# Tuning a minibinder against ribosomal protein uS4

The target is small ribosomal subunit protein uS4 from a Candidatus Woesearchaeota archaeon.

Target sequence: MGDPKKPKKKYSKPSHPWEKVRIEEEKELIRDFGLKNKKEIWKTNTLLRNFKRQAKKLIPLTGKQADLEKSQLFDRLHNLGLLKKNATLDDVLGLSVRDLLGRRLQTVVYKKGLARSMKQARQFIVHRHITIGEKNIAVPSYLVRTDEEDLIKFVSKSPLAADDHPERVVVKPKKEKPKKKEVKTVKKEEK

Starting binder: DEYIKRMLRIMIRMLIRMIQNLSDDIEWAYEDGKSEEYIERLRRMKRMVERIADMPVYMLMALQ

Here is the predicted structure of the unmutated complex.
């Protein structure tokens, strides 16, 4: 009758230890940016890869045409708030998924103080409470341009448009506590 | 030593980044219509880096 109490793991083949570290990093991104799932990370990463591919193709090129194409890439990324005016191709290659996730409408709504949490910011956007200028944008993953940041507002008919609305007032800084690096995800207070 | 743990974490993240970059290179090679031989060289390099990446993770686990 052996020892039938040993739990039987339900999984396929053993995975590499480094994959577990990557999976934990993905969980951190989902938590930190209020993402719905890993698919949102993969979509953001695909966009980042496309930018980096353009940069890699331009690195060995010289001449007026190449400089024009480099300038066009820099302008696109500068307009998205990802690069500064005097950026180089190495700066493009140094961009991270976190940099792009920081430009999501969801993230900008939270950082501007229109929402108390990333989760709430997503709710406001999905329920069409947020406009950029004249456009009602219901896509949390929309990448906000620098010239659009000051145009982000509540829909004028929404009761949330009032700055003193109870849902908008920051009552307690719960997010500051996790932001304060108390995130021990990778163990901050780790030993 | 906390310094050693920190250095191992940096190394692990760098190696994971290399693996991701090689995955991108493989995908781009498919999109660009590169030869199967070229793509297989990238796959072998990715597998090599994956094996290397396991080592500092094991070392970090042993220190904790």
């Amino acid at each position: 009758m052996g020892d039938p109490k040993k739990p039987k793991k339900k999984y396929s083949k053993p995975s590499h230890p480094w994959e577990k570290v990557r999976i934990e990093e993905e969980k951190e991104l989902i938590r930190d940016f209020g993402l719905k799932n890993k698919k949102e990370i993969w979509k953001t990463n695909t966009l980042l890869r496309n930018f980096k591919r353009q940069a890699k193709k331009l690195i060995p090129l010289t001449g007026k045409q190449a400089d024009l194409e480099k300038s066009q890439l820099f302008d696109r990324l500068h307009n998205l708030g990802l690069l500064k005016k005097n950026a180089t191709l190495d700066d493009v290659l140094g961009l991270s998924v976190r940099d792009l996730l920081g430009r999501r409408l969801q993230t900008v709504v939270y950082k501007k103080g229109l929402a108390r949490s990333m989760k709430q910011a997503r709710q406001f956007i999905v329920h069409r409470h947020i406009t950029i200028g004249e456009k009602n944008i219901a896509v949390p993953s929309y990448l906000v341009r620098t010239d659009e940041e000051d145009l982000i507002k509540f829909v004028s008919k929404s009761p949330l448009a009032a700055d003193d609305h109870p849902e908008r007032v920051v009552v307690k800084p719960k997010k500051e506590k996790p932001k304060k690096k108390e995130v021990k995800t990778v163990k901050k207070e780790e030993k | 030593d906390e310094y050693i743990k920190r250095m191992l974490r940096i190394m692990i993240r760098m190696l994971i980044r290399m693996i991701q970059n090689l995955s991108d290179d493989i995908e781009w090679a498919y999109e660009d219509g590169k030869s199967e031989e070229y793509i297989e060289r990238l796959r072998r390099m990715k597998r090599m880096v994956e094996r290397i990446a396991d080592m500092p993770v094991y070392m970090l686990m042993a220190l904790q």

Every structure and binding outcome here comes from computation, not experiment.

## Around the target's Arg49 and Arg53

Problem: Would isoleucine in place of the binder's Glu31, with asparagine in place of Val57, leave binding unaffected?

Solution: No, predicted binding drops sharply. Glu31 forms a salt bridge with the target's Arg53, while Val57 rests against its Pro17, Trp18 and Val21. The variant cannot be placed reliably, and either lost charge or lost hydrophobic packing could be responsible.

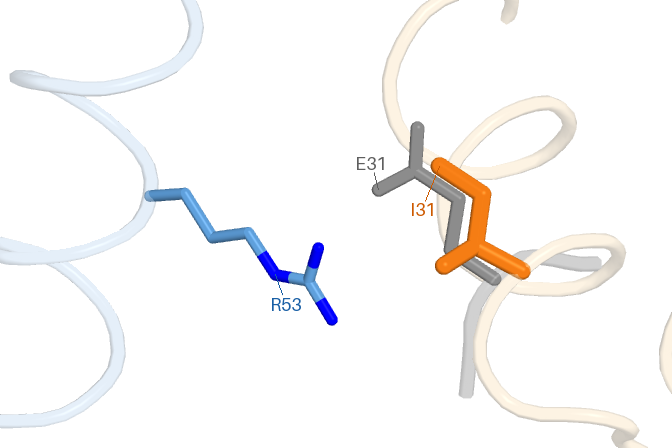
Isoleucine in place of Glu31, overlaid on the earlier pose near the target's Arg53, with the old side chain gray, the new orange and the target blue. Only one of the repeated predictions is pictured each time, with dashes for its possible hydrogen bonds; the text counts only contacts that most of the models share.

Problem: With aspartate in place of Asn21 and tryptophan in place of Asp24, would binding be weaker or stronger?

Solution: Stronger, most likely. Asn21 has no lasting contact, whereas Asp21 pairs with the target's Lys52. Trp24 gives up a salt bridge to the target's Arg49 but lies against Leu48, Arg49 and Lys52, whose hydrocarbon portions suit a broad ring. The binder's Glu31 also picks up Arg49. Both mutations enter the working design, their separate contributions unknown.

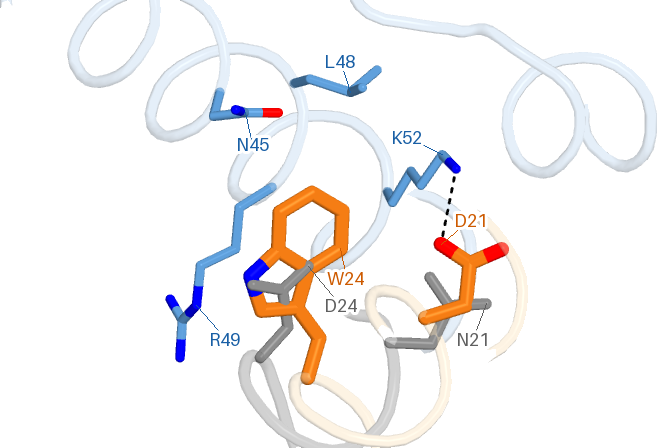
Aspartate at 21 and tryptophan at 24 beside the target's Leu48, Arg49 and Lys52.

Problem: Is isoleucine in place of Trp28, with glutamate in place of Asp32, predicted to strengthen or weaken binding?

Solution: It is predicted to weaken it greatly. Trp28 covers the target's Arg49, Lys52, Arg53 and Lys56, and Asp32 pairs with Arg53. No dependable pose emerges. Isoleucine offers these basic residues neither a ring nor a charge, though the longer acid at 32 may also matter.

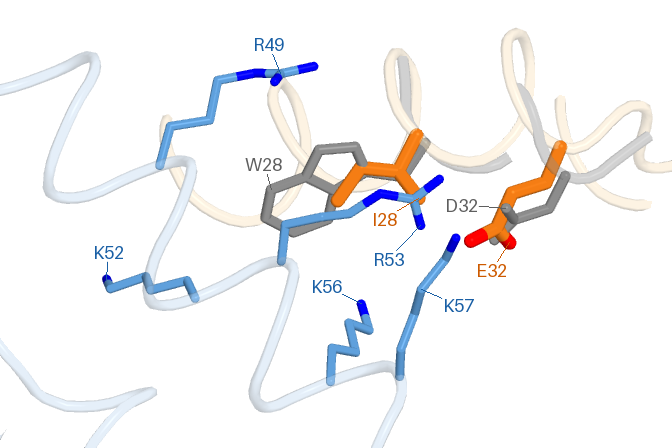
Isoleucine at 28 and glutamate at 32, overlaid on the earlier pose near the target's Arg49, Arg53 and Lys56.

Problem: Is methionine in place of Ile4, with aspartate in place of Glu27, likely to make the binder stickier?

Solution: No, likely far less sticky, and its placement becomes uncertain. Ile4 has no regular contact to lose, but Glu27 pairs with the target's Arg49, which a shorter acid may struggle to reach.

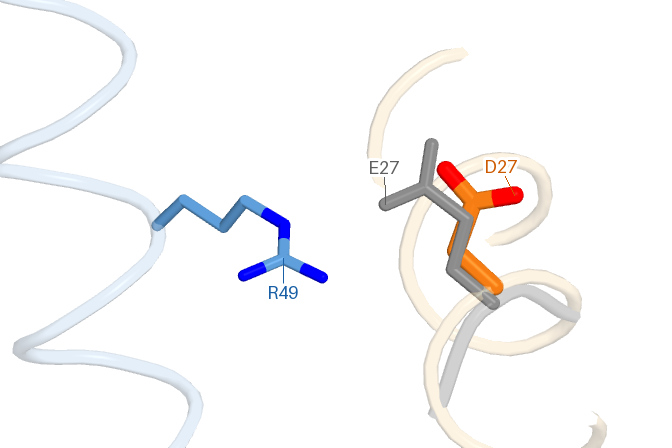
Aspartate in place of Glu27, overlaid on the earlier pose near the target's Arg49.

Problem: Does methionine in place of Ile4, alone, strengthen or weaken the modelled complex?

Solution: It does neither, and is not kept. Neither side chain engages the target, which points to Asp27 as the cause of the previous drop.

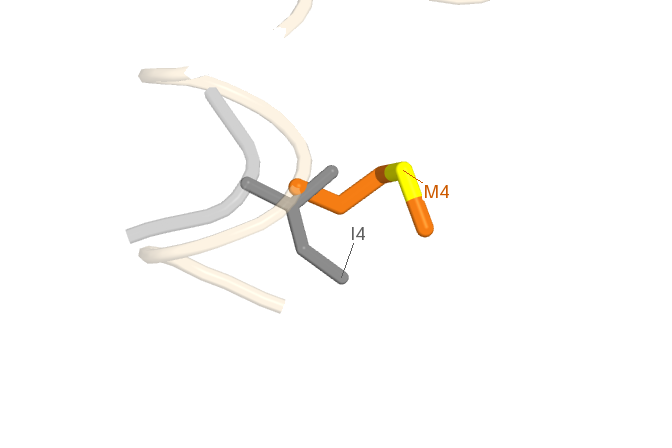
Methionine in place of Ile4, with no target residue nearby.

Problem: Is the variant with asparagine in place of Trp24 and aspartate in place of Glu27 predicted to bind more strongly?

Solution: No, it is predicted to bind far more weakly. Asn24 touches and hydrogen-bonds to the target's Arg49 but loses tryptophan's contacts with Leu48 and Lys52. Asp27 loses the Arg49 salt bridge, consistent with insufficient reach. The binder's Asp54 also loses its hydrogen bond to the target's Trp18 backbone.

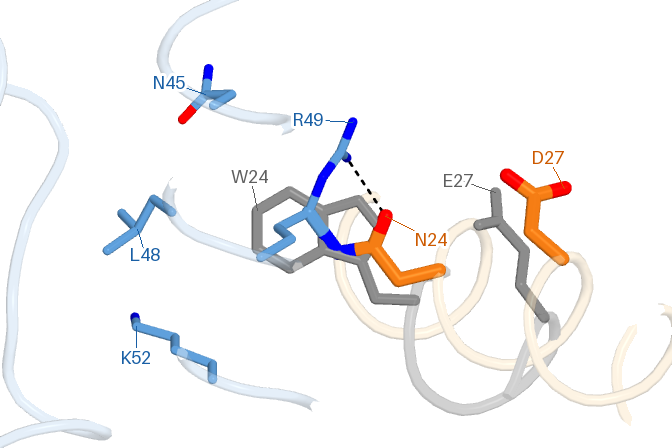
Asparagine at 24 and aspartate at 27 near the target's Leu48, Arg49 and Lys52.

Problem: Would valine in place of Ile19, with leucine in place of Glu31, leave binding unaffected?

Solution: No, predicted binding falls steeply, leaving no trustworthy pose. Ile19 touches the target's Trp18, and Glu31 bridges its Arg49 and Arg53. Both variants with a hydrophobic residue at 31 fare badly, suggesting the charge matters, but each carries a second mutation.

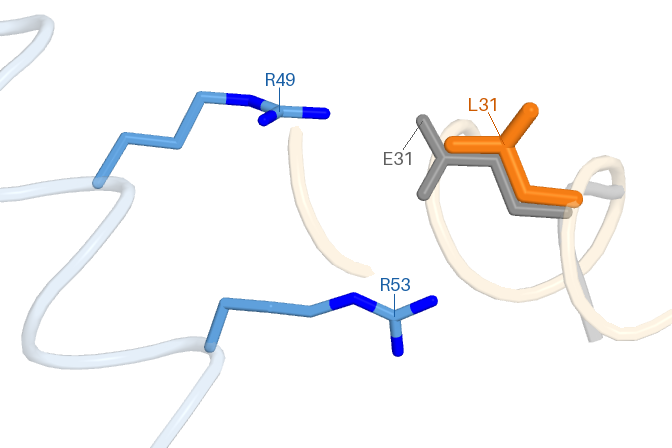
Leucine in place of Glu31, overlaid on the earlier pose near the target's Arg49 and Arg53.

Problem: With aspartate in place of Trp28 and glutamate in place of Tyr30, would binding be weaker or stronger?

Solution: Stronger, most likely. Asp28 trades the ring's broad coverage for salt bridges to the target's Arg49 and Arg53, and the binder's Glu27 now also nestles against Arg49. Position 30 makes no consistent contact either way. Charge matching plausibly explains the gain, though neither mutation is tested alone. Both join the working design.

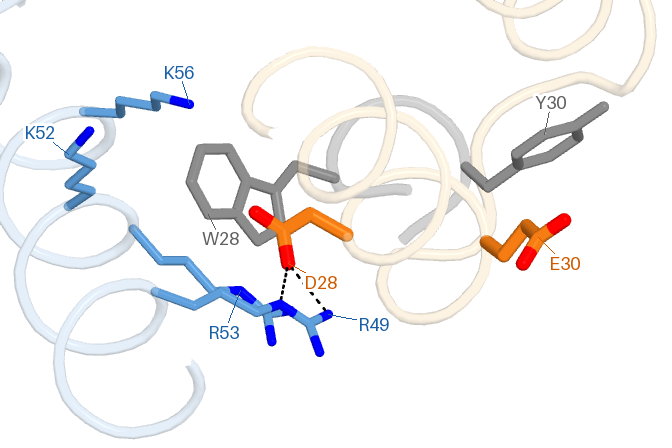
Aspartate at 28 and glutamate at 30, shown with the target's Arg49, Lys52, Arg53 and Lys56.

## Helix 2 and the Arg49 contact

Problem: Is methionine in place of the binder's Ile52 predicted to strengthen or weaken binding?

Solution: Neither; predicted binding stays about the same. Both side chains stay clear of the target, although the binder's Asp54 loses its hydrogen bond to the target's Trp18 backbone. Ile52 stays.

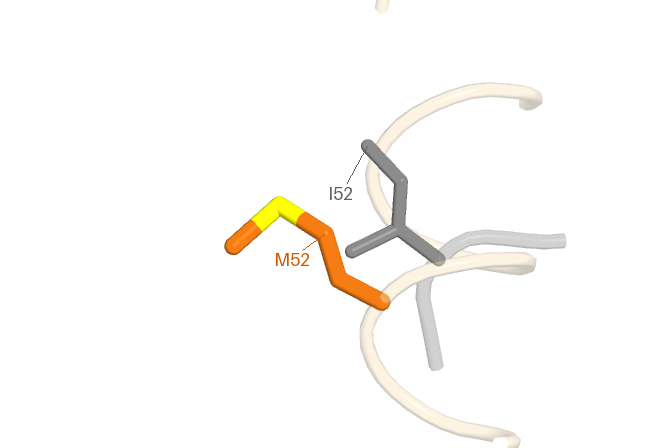
Methionine in place of Ile52, with no target residue nearby.

Problem: Is glutamine in place of Glu27 likely to make the binder stickier?

Solution: No, likely unchanged. Glutamine still lies against the target's Arg49, with a hydrogen bond replacing the salt bridge, while the binder's Arg17 comes near the target's like-charged Lys52. Given the aspartate variants, length seems more important than charge at 27. Glu27 stays.

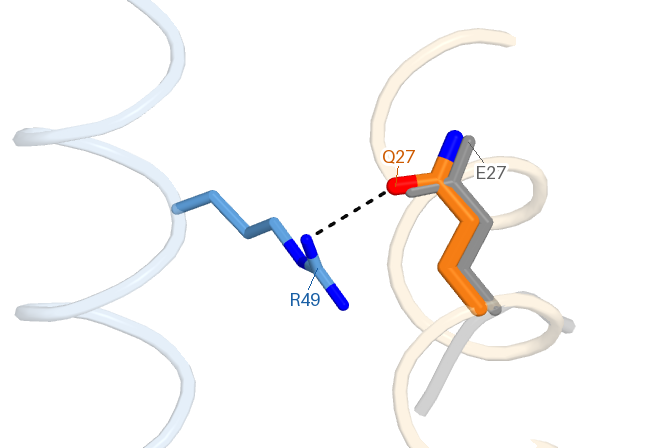
Glutamine in place of Glu27 beside the target's Arg49.

Problem: Does aspartate in place of Glu50 strengthen or weaken the modelled complex?

Solution: It weakens it severely, and the pose becomes unreliable. Glu50 rests against the target's Trp18. Aspartate keeps the charge with one less methylene, so the longer chain may fit the ring better.

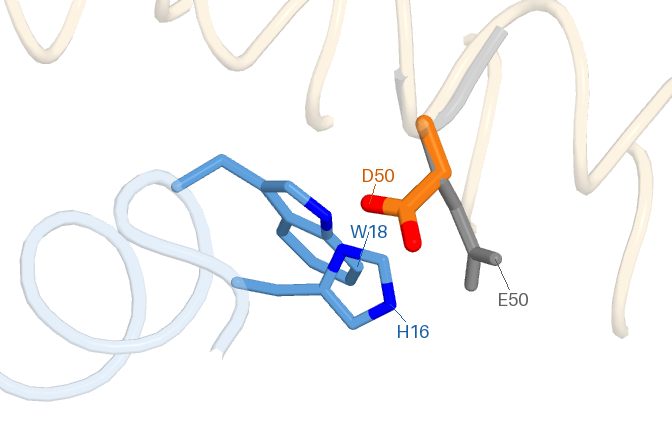
Aspartate in place of Glu50, overlaid on the earlier pose near the target's His16 and Trp18.

Problem: Is the variant with alanine in place of Asp54 and arginine in place of Tyr58 predicted to bind more strongly?

Solution: No, predicted binding is weaker. Asp54 hydrogen-bonds to the target's His16 and Trp18 backbone, which alanine's side chain cannot do, and Tyr58 lies against its Pro17. Both replacements merely graze Pro17. A new contact between the binder's Ile16 and the target's Trp18 evidently does not compensate.

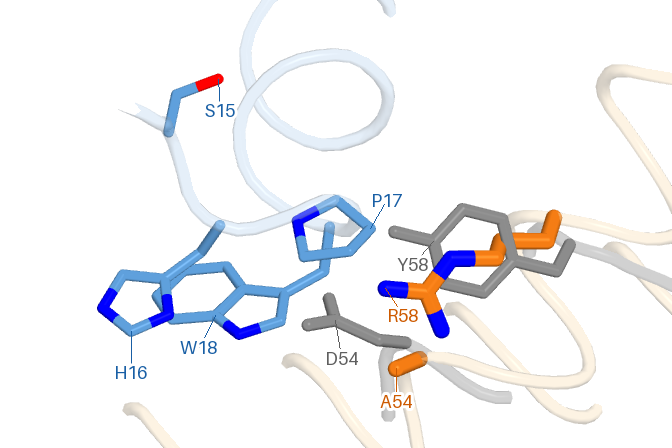
Alanine at 54 and arginine at 58 near the target's His16, Pro17 and Trp18.

Problem: Would asparagine in place of Pro56 leave binding unaffected?

Solution: No, predicted binding rises, and Asn56 joins the working design. Neither residue holds a contact with the target, so contacts do not explain this. Removing proline may let helix 2 settle more favorably.

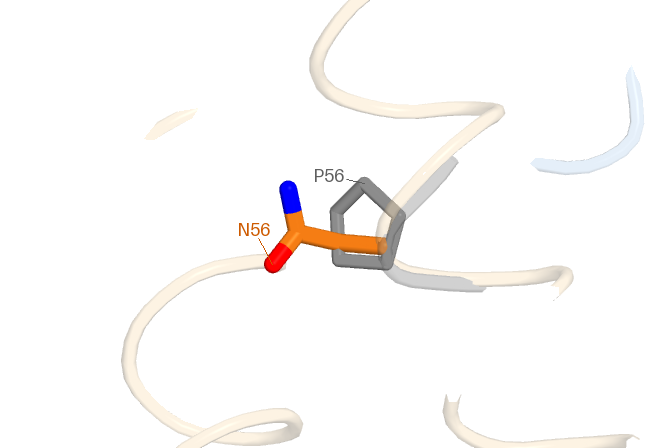
Asparagine in place of Pro56, with no target residue nearby.

## The target's Leu48 and Trp18 patches

Problem: With tyrosine in place of Arg17 and glutamine in place of Trp24, would binding be weaker or stronger?

Solution: Much weaker, most likely. Position 17 only brushes the target either way. Trp24 covers the target's Asn45, Leu48 and Arg49, whereas Gln24 retains only Arg49. The binder shifts: its Arg13, Asp21 and Asp25 lose salt bridges to the target's Glu28, Lys52 and Lys56, respectively, and Asp21 turns to Arg49. The ring may anchor the pose, though Tyr17 could contribute to the loss.

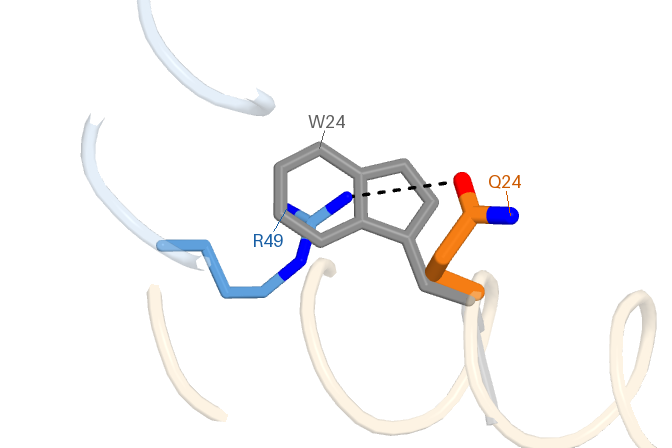
Glutamine in place of Trp24 beside the target's Arg49, with the old binder overlaid on the new pose.

Problem: With Asn56 now present, is aspartate in place of Glu50 predicted to strengthen or weaken binding?

Solution: It is again predicted to weaken it greatly. This time Asp50 touches and hydrogen-bonds to the target's His16 and Trp18, and the binder's Ile16 also meets Trp18. These added contacts do not explain the drop. Glu50 stays.

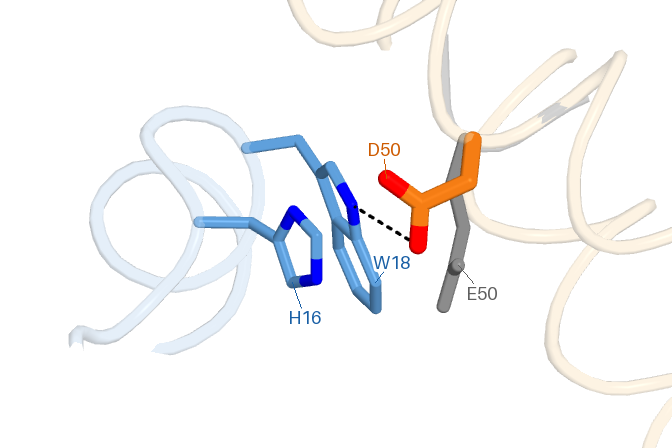
Aspartate in place of Glu50 beside the target's His16 and Trp18.

## The whole interface

The best design carries Asp21, Trp24, Asp28, Glu30 and Asn56. It is predicted to bind far better than the start, with a confidently modelled interface.

Final binder: DEYIKRMLRIMIRMLIRMIQDLSWDIEDAEEDGKSEEYIERLRRMKRMVERIADMNVYMLMALQ

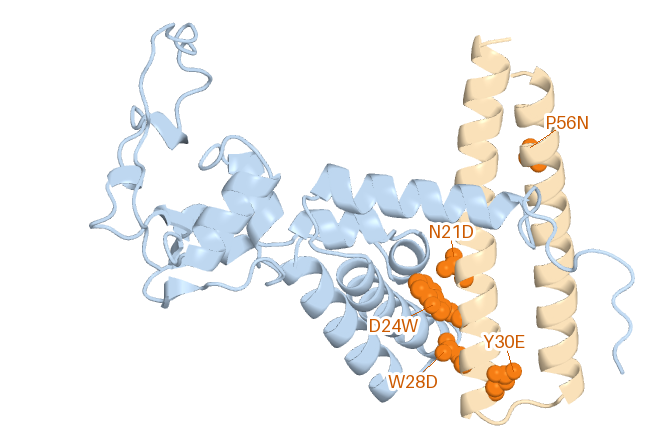
The final complex, with the target pale blue, the binder pale orange and mutated side chains as orange spheres.

The predictions favor acids at binder positions 21, 25, 28, 31 and 32, facing the target's Arg49, Lys52, Arg53, Lys56 and Lys57. They also favor tryptophan at 24, over the target's Leu48 and Arg49, and a long polar side chain at 27. The binder's Arg13 pairs with the target's Glu25 and Glu28.

Around the target's Pro17, Trp18 and Val21, the favored binder packs with Ile12, Ile16, Ile19, Glu50, Ala53, Val57 and Tyr58, while Asp54 supplies hydrogen bonds. Just off the interface, asparagine is preferred to proline at 56.

The predictions argue against shortening Glu27 or Glu50 to aspartate. Less certainly, because these mutations come in pairs, they discourage small polar residues at 24, aliphatic residues at 28 or 31, and replacing Asp54, Val57 or Tyr58.